Client: What stands out at this site on the target?

Consultant: A tryptophan in a short helix near the C-terminus, just past a strand that the binder pairs with. The target is the N-terminal part of a probable truncated oxidoreductase from Ralstonia pseudosolanacearum.

Client: The target sequence is MKRVQFDRYGSADAMRVGKYEVRQPKRGQVLVRVKAAAINPLDWKQRQGAMRLFMDKRFPKGMGSDFAGVVEAVGEGVDTFHVGDEVLGTMDVKRPGAFAEALVTASTNLVSCSVVNWSKFT

The starting binder, a 75-residue minibinder, is DESDFTIEKEIINGRDVYILTDKNTGRKYWAFYDGEYFAVRRGDKAVRMPKSQIKNEPQALSLAIRFIKIFFLNQ

Co-folded model of the target and the binder:
Amino acid sequence: MKRVQFDRYGSADAMRVGKYEVRQPKRGQVLVRVKAAAINPLDWKQRQGAMRLFMDKRFPKGMGSDFAGVVEAVGEGVDTFHVGDEVLGTMDVKRPGAFAEALVTASTNLVSCSVVNWSKFT
Amino acid sequence: DESDFTIEKEIINGRDVYILTDKNTGRKYWAFYDGEYFAVRRGDKAVRMPKSQIKNEPQALSLAIRFIKIFFLNQ
């Protein structure tokens, strides 16, 4: 799997597309295949080290917080989502990584959503 | 201001609507409840979610901003 990640705190030069292994979702977690992600000021604040006291100490670190995608797998105890569900979510500030092909996150970080043609509503 | 949006509540066609205005572009997006759903709309495109998954109004407005950023701003 590929993601945008950084190997040290710093400027935009610290970012690269790198390989990482996406683990299977544990109890209460969901694997999401990412279809879209939003760019937020938090993303470069995290890369620049402004949030270092709240973040995991290990590198490389992922980037991106807000995402939408499709559920690919669910861990034990997850009954609110099923494979194929369209979802939107936000990564924990401690573990960014939405600029990725896939991610694992707690099911409580997700909501169901769908894109529709408005004329079908009325 | 928690984002690059202003938010006003209005009645449009007999419905309570949040109007979110992008401060940078002036574009307006409508967020509203419709049946079992909470939806965000501009033109013919909408993104909706079950309203049962919303805890409170501040969360609904935060979600509306995320819907705009993810589904509308990359066009």

How do they fit together?

Consultant: All the structures and binding changes here are a computer model's predictions, and none is an observation. That tryptophan, Trp118, meets the binder's Phe32, Arg41 and Ala46. The binder's fifth strand makes backbone hydrogen bonds to the target's Ser114 and Val116, while its helix covers the target's Ala68, Leu88 and Cys113. Each mutant is compared with the running best, initially this design.

Client: What does R66I do in the binder's helix?

Consultant: It is predicted to weaken binding. The binder's Arg66 lies against the target's Asp66 and Leu88 and hydrogen-bonds to Thr90. Isoleucine keeps only the Asp66 contact, and the binder's Ile70 also slips off Asp66 and Leu88. A short, nonpolar side chain seems a poor substitute here.

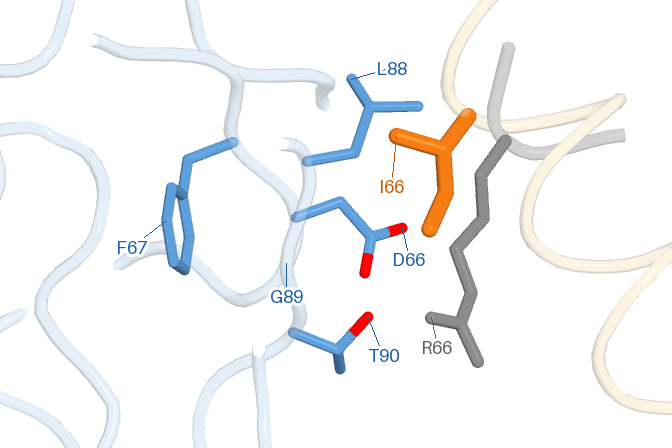
R66I near the target's Asp66, Leu88 and Thr90, with the old side chain gray, the new one orange and target residues blue. Only one of the repeated predictions is pictured each time, with dashes for its possible hydrogen bonds; the text follows the consensus of the predictions, so the two can differ.

Client: How about K45Y with R48K, both in the fifth strand?

Consultant: The pair ranks worse. Tyr45 touches the target's Asn117, whereas Lys45 touched Val115. Lys48 retains arginine's backbone bond to Ser114 and its contact with Val116. The shift at position 45 may matter, but the effects can't be separated.

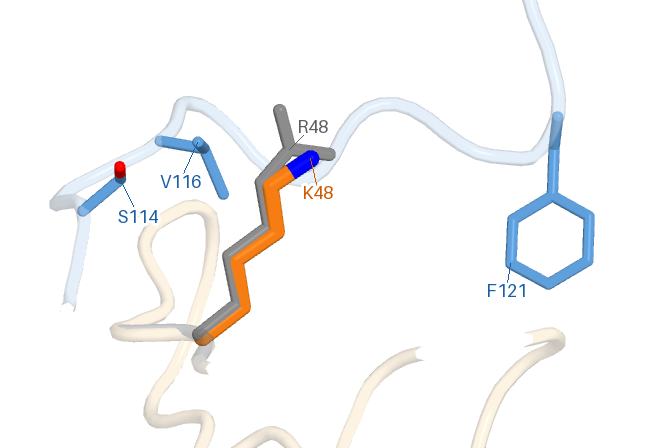
R48K beside the target's Ser114, Val116 and Phe121.

Client: And G43K with F67Y?

Consultant: Computed binding goes down sharply, and no reliable complex emerges. The binder's Gly43 is in a loop grazing Trp118, and its Phe67 rests on the target's Leu88 and Cys113. Losing glycine's flexibility or burying a hydroxyl could each be costly.

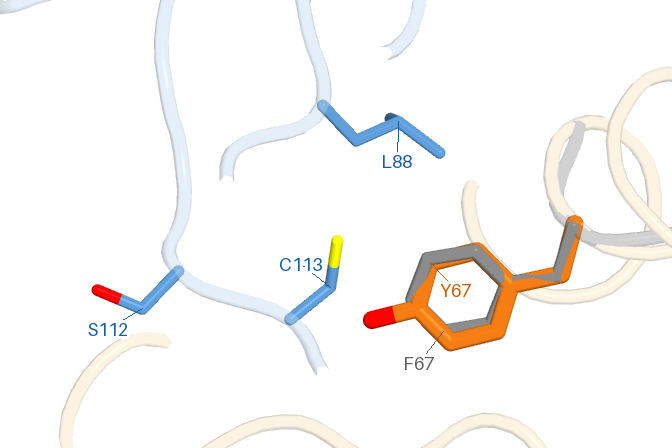
F67Y by the target's Leu88, Ser112 and Cys113.

Client: What happens with A46H and V47L?

Consultant: This mutant is a far poorer predicted binder, with no dependable placement on the target. The binder's Ala46 bonds to Val116 through the backbone and touches Trp118, while Val47 only brushes target residues 113 to 115. Extra bulk may disrupt the strand pairing, though either mutation could be responsible.

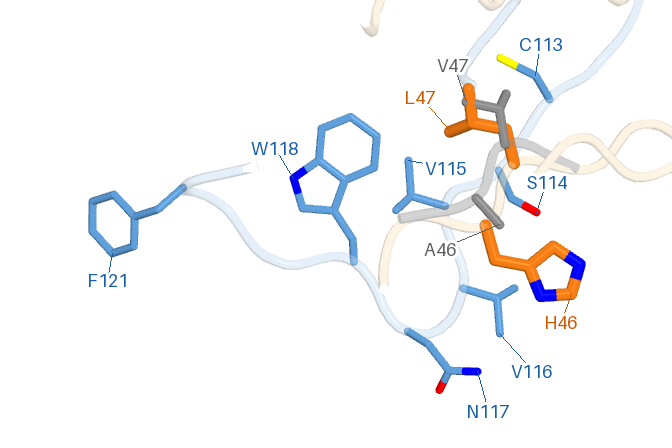
A46H and V47L along the target's stretch from Cys113 to Trp118.

Client: What about R66G?

Consultant: It comes out far behind in the prediction, and the binder's position becomes uncertain. Glycine has no side chain to reach the target's Asp66, Leu88 or Thr90, and it tends to destabilize helices. Both probably contribute.

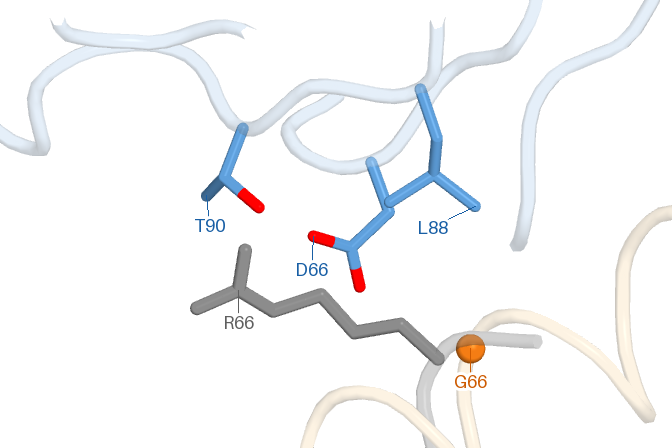
R66G opposite the target's Asp66, Leu88 and Thr90.

Client: How does K69H fare, further along the helix?

Consultant: It ranks worse. The binder's Lys69 hydrogen-bonds to the target's Asn40, whereas histidine only skims Asn40 and Ala38. The shorter, stiffer side chain presumably can't bring a donor into place.

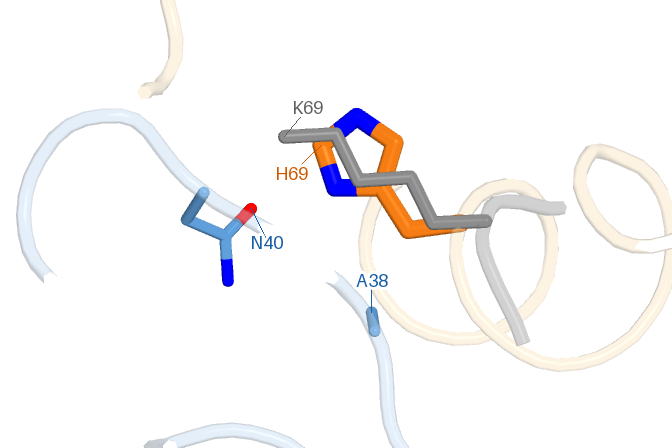
K69H near the target's Ala38 and Asn40.

Client: And D34L, in the binder's third strand?

Consultant: It is predicted to strengthen binding and becomes the running best. Asp34 has no consistent contact with the target, but leucine settles against Trp118 and Phe121. Those aromatic rings likely prefer a hydrocarbon neighbor to a carboxylate that needs water around it.

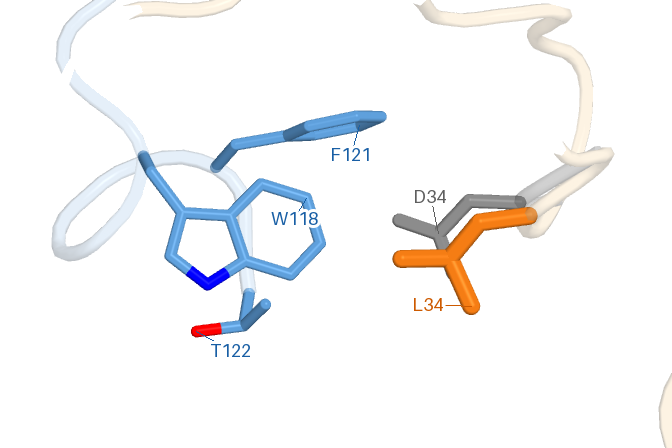
D34L beside the target's Trp118, Phe121 and Thr122.

Client: What does N74Q do near the binder's C-terminus?

Consultant: Computed binding is essentially unchanged, so Asn74 stays. Its hydrogen bond to the backbone of the target's Ala37 gives way to a glancing contact with Ala37 and Ala38. That bond appears to be worth little, perhaps because water can readily replace it.

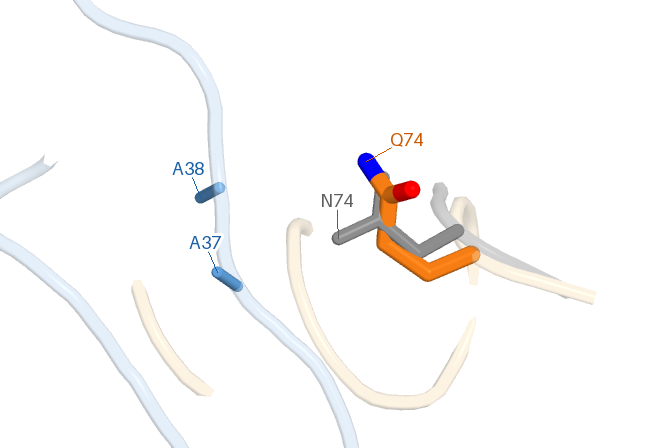
N74Q by the target's Ala37 and Ala38.

Client: How about R48W?

Consultant: It ranks far worse, with no trustworthy bound arrangement. In the running best, the binder's Arg48 bonds to the backbone of Ser114 and lies against Val116 and Phe121. A broad, rigid indole may not fit there without disturbing the paired strands.

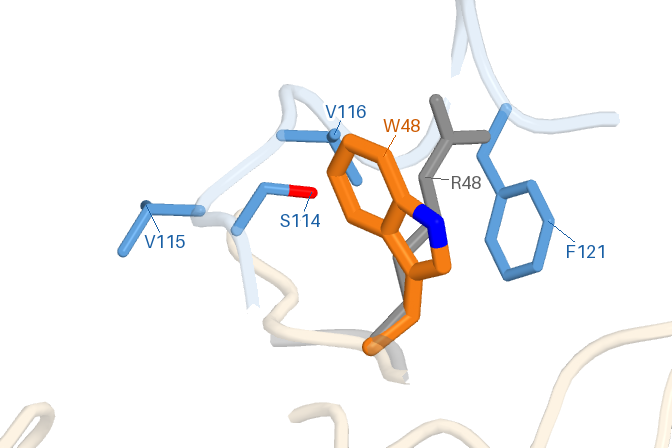
R48W, laid onto the earlier design's pose, near the target's Ser114, Val116 and Phe121.

Client: And A46M?

Consultant: That mutant is a poorer predicted binder. Methionine keeps alanine's backbone bond to the target's Val116 and adds packing against Val116, Trp118 and Phe121, so the contacts don't explain the drop. Crowding is a possibility, and would fit the A46H and V47L result too.

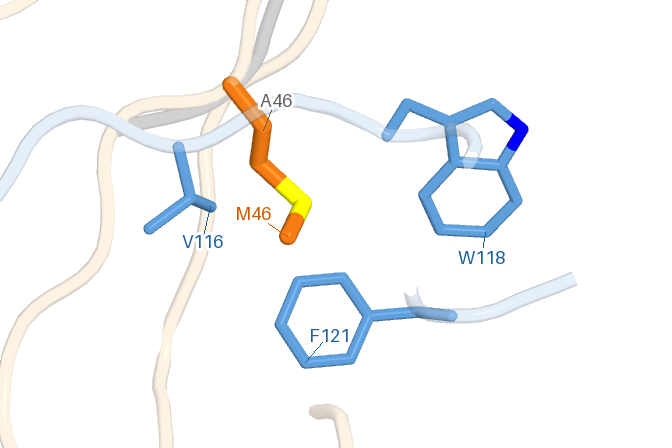
A46M among the target's Val116, Trp118 and Phe121.

Client: What comes of R66Y?

Consultant: It is predicted to weaken binding greatly, and the complex can't be modelled with confidence. Tyrosine can hydrogen-bond, but its stiff, uncharged ring probably can't mimic the way arginine runs past the target's Asp66 and Leu88 to reach Thr90.

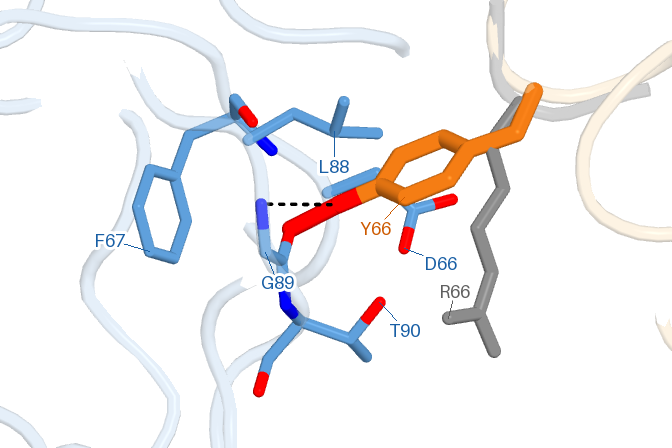
R66Y facing the target's Asp66, Leu88 and Thr90.

Client: And R48I?

Consultant: It comes out ahead in the prediction and joins Leu34 in the running best. Isoleucine preserves the backbone bond to the target's Ser114 and the contacts with Val116 and Phe121, and now packs against Ser114 too. The binder's Asp44 also gains contact with Asn117. A compact, beta-branched side chain favors strands, and plausibly suits this nonpolar patch better than arginine or bulky tryptophan.

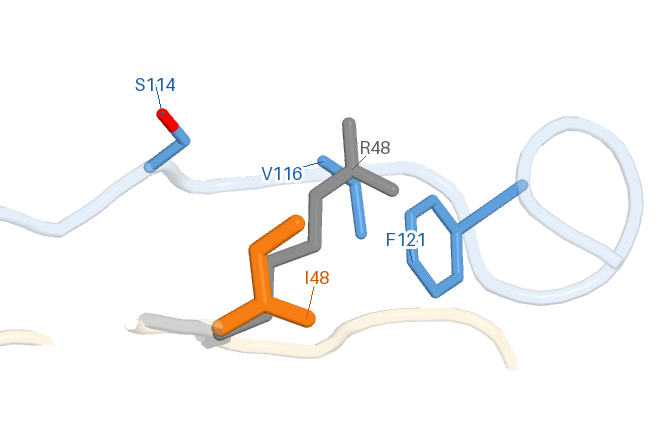
R48I against the target's Ser114, Val116 and Phe121.

Client: What about L34Y together with Q59H?

Consultant: Computed binding goes up, and both mutations are carried forward. At this stage Leu34 touches only the target's Trp118, while tyrosine spans Trp118, Phe121 and Thr122. The binder's Asp44 picks up packing with Ser119. Position 59, in the binder's helix, has no lasting target contact with either residue. The wider ring is the likelier cause, but the pair leaves that unproven.

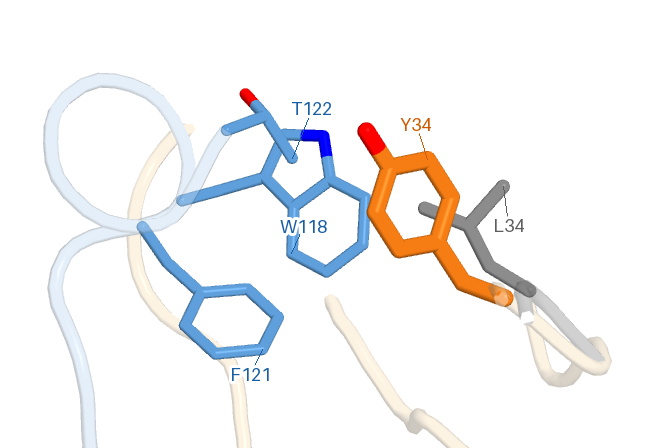
L34Y beside the target's Trp118, Phe121 and Thr122.

Client: How does D44N do, in the loop before the fifth strand?

Consultant: It ranks about the same, and Asp44 is retained. Both residues bond backbone to backbone with the target's Trp118 and hydrogen-bond to Ser119. Asparagine gives up some packing and a further bond to the Trp118 backbone, but gains one to Asn117. The negative charge seems dispensable.

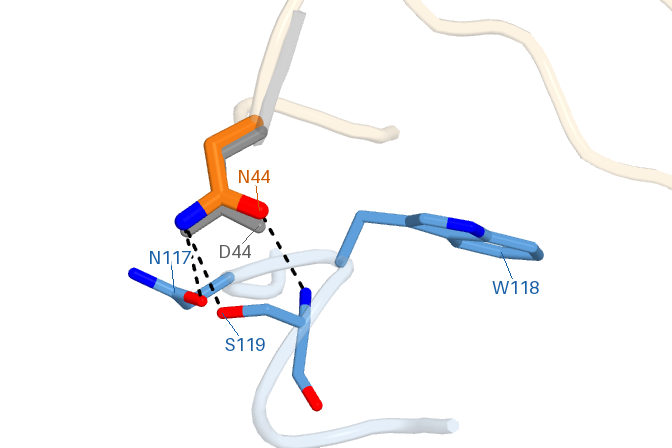
D44N next to the target's Asn117, Trp118 and Ser119.

Client: And Y34P with L63N?

Consultant: The pair comes out behind in the prediction. Pro34 keeps the target's Trp118 but loses Phe121 and Thr122, and the binder's Ala39 comes away from Trp118. In the helix, Asn63 still touches Val111, as leucine did. Less aromatic cover, proline in a strand, or a polar group beside valine could each account for it.

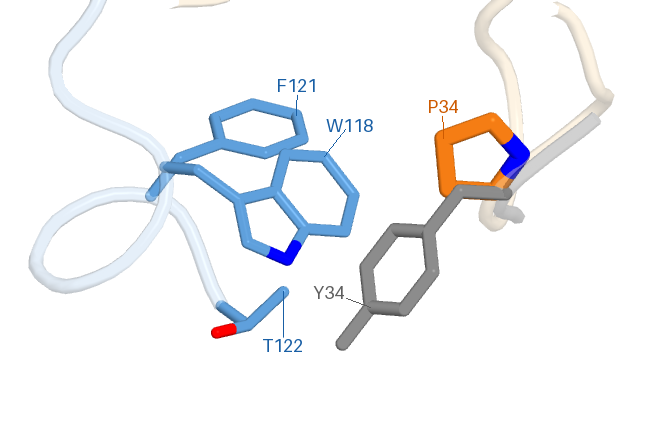
Y34P near the target's Trp118, Phe121 and Thr122.

Client: What does R66L do?

Consultant: Computed binding goes down steeply. Leucine still touches the target's Asp66 and Leu88, but loses the hydrogen bond to Thr90 and the salt bridge that arginine now makes with Asp66. The binder's Ile70 again leaves Asp66 and Leu88, and Lys45 leaves Val115, although Phe71 gains Leu88. Alongside isoleucine, glycine and tyrosine, this suggests the position needs both arginine's reach and its polar tip.

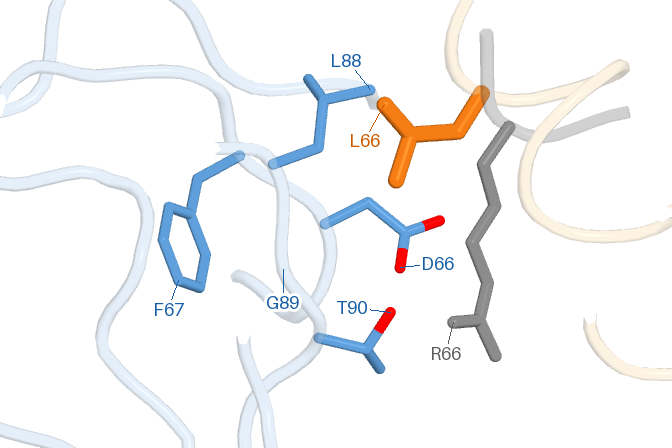
R66L by the target's Asp66, Leu88 and Thr90.

Client: How about M49R, in the fifth strand?

Consultant: It is a much poorer predicted binder. Arginine touches the target's Val111 as methionine does, but its neighbors suffer. The binder's Pro50 and Gln53 lose their packing and side-chain hydrogen bond with Ser112, respectively, and Leu63 leaves Val111. A long, charged residue may pry open this end of the interface.

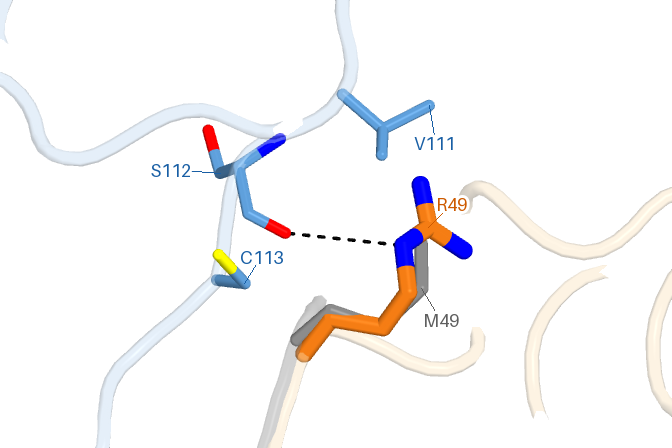
M49R near the target's Val111, Ser112 and Cys113.

Client: And M49A with F67I?

Consultant: The prediction is about level, so neither is adopted. Ala49 hardly reaches the target's Val111, and Ile67 keeps Leu88 but loses Cys113. The binder's Leu63 and Phe71 move onto Leu88 as Ile70 leaves it, while Asp44 loses packing with Ser119 and Arg66 loses its salt bridge. Repacking may compensate for the smaller residues, and the salt bridge alone seems not to explain arginine's value.

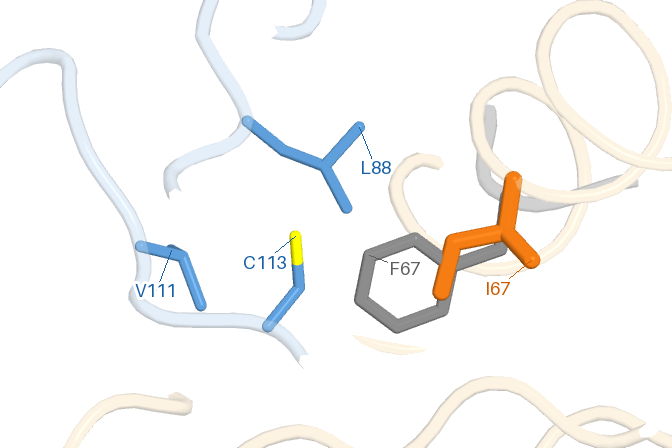
F67I by the target's Leu88, Val111 and Cys113.

Client: What about D44E?

Consultant: Computed binding holds steady, and Asp44 stays. Glutamate loses the packing against the target's Asn117 and Ser119, but keeps the backbone pairing with Trp118 and the hydrogen bonds to Ser119. As with asparagine, those shared bonds may be what counts.

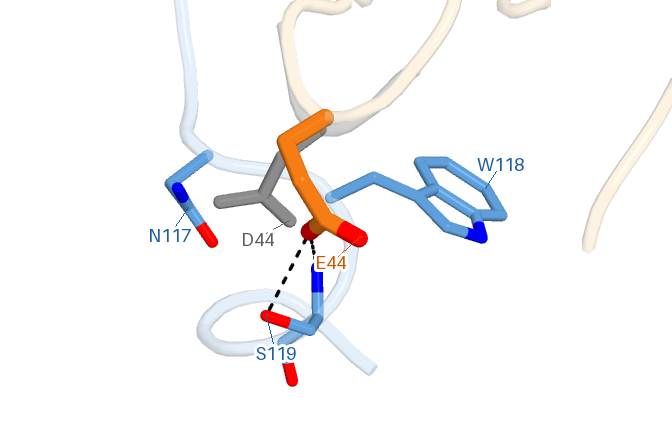
D44E beside the target's Asn117, Trp118 and Ser119.

Client: Which design is best overall?

Consultant: The one carrying D34Y, R48I and Q59H. It ranks far better than the start, with a confidently predicted interface.

Its sequence is DESDFTIEKEIINGRDVYILTDKNTGRKYWAFYYGEYFAVRRGDKAVIMPKSQIKNEPHALSLAIRFIKIFFLNQ

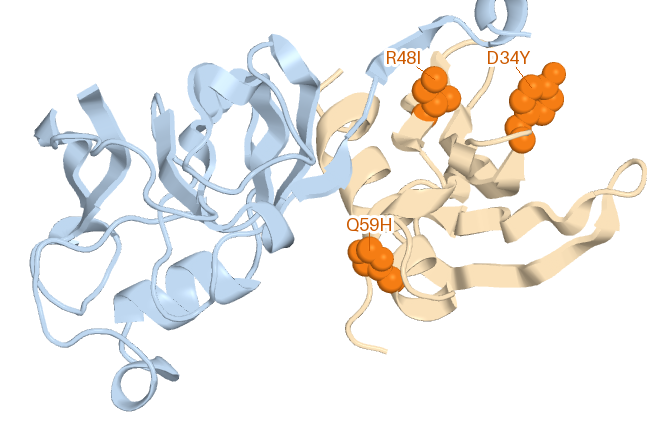
The whole final complex, with the target pale blue, the binder pale orange and side chains that differ from the start as orange spheres.

Client: So what does this target want from a binder?

Consultant: The predictions favor a strand paired with the target's Ser114 and Val116 through binder positions 48 and 46, with nonpolar cover for Trp118 and Phe121. That means leucine or, apparently better, tyrosine at 34, compact isoleucine at 48 and small alanine at 46. At binder position 44, aspartate, asparagine and glutamate all serve to hydrogen-bond with Ser119.

In the binder's helix, they favor Arg66 reaching the target's Asp66 and Thr90, and Lys69 reaching Asn40. Hydrophobic residues at binder positions 63, 67, 70 and 71 cover the surface around Ala68, Leu88, Val111 and Cys113, apparently with some freedom to repack.

They argue against replacing the binder's Arg66, shortening Lys69 to histidine, enlarging Ala46, or placing tryptophan at 48 or arginine at 49. Added nonpolar contact seems to pay only where there is room for it and the well-placed polar bonds survive.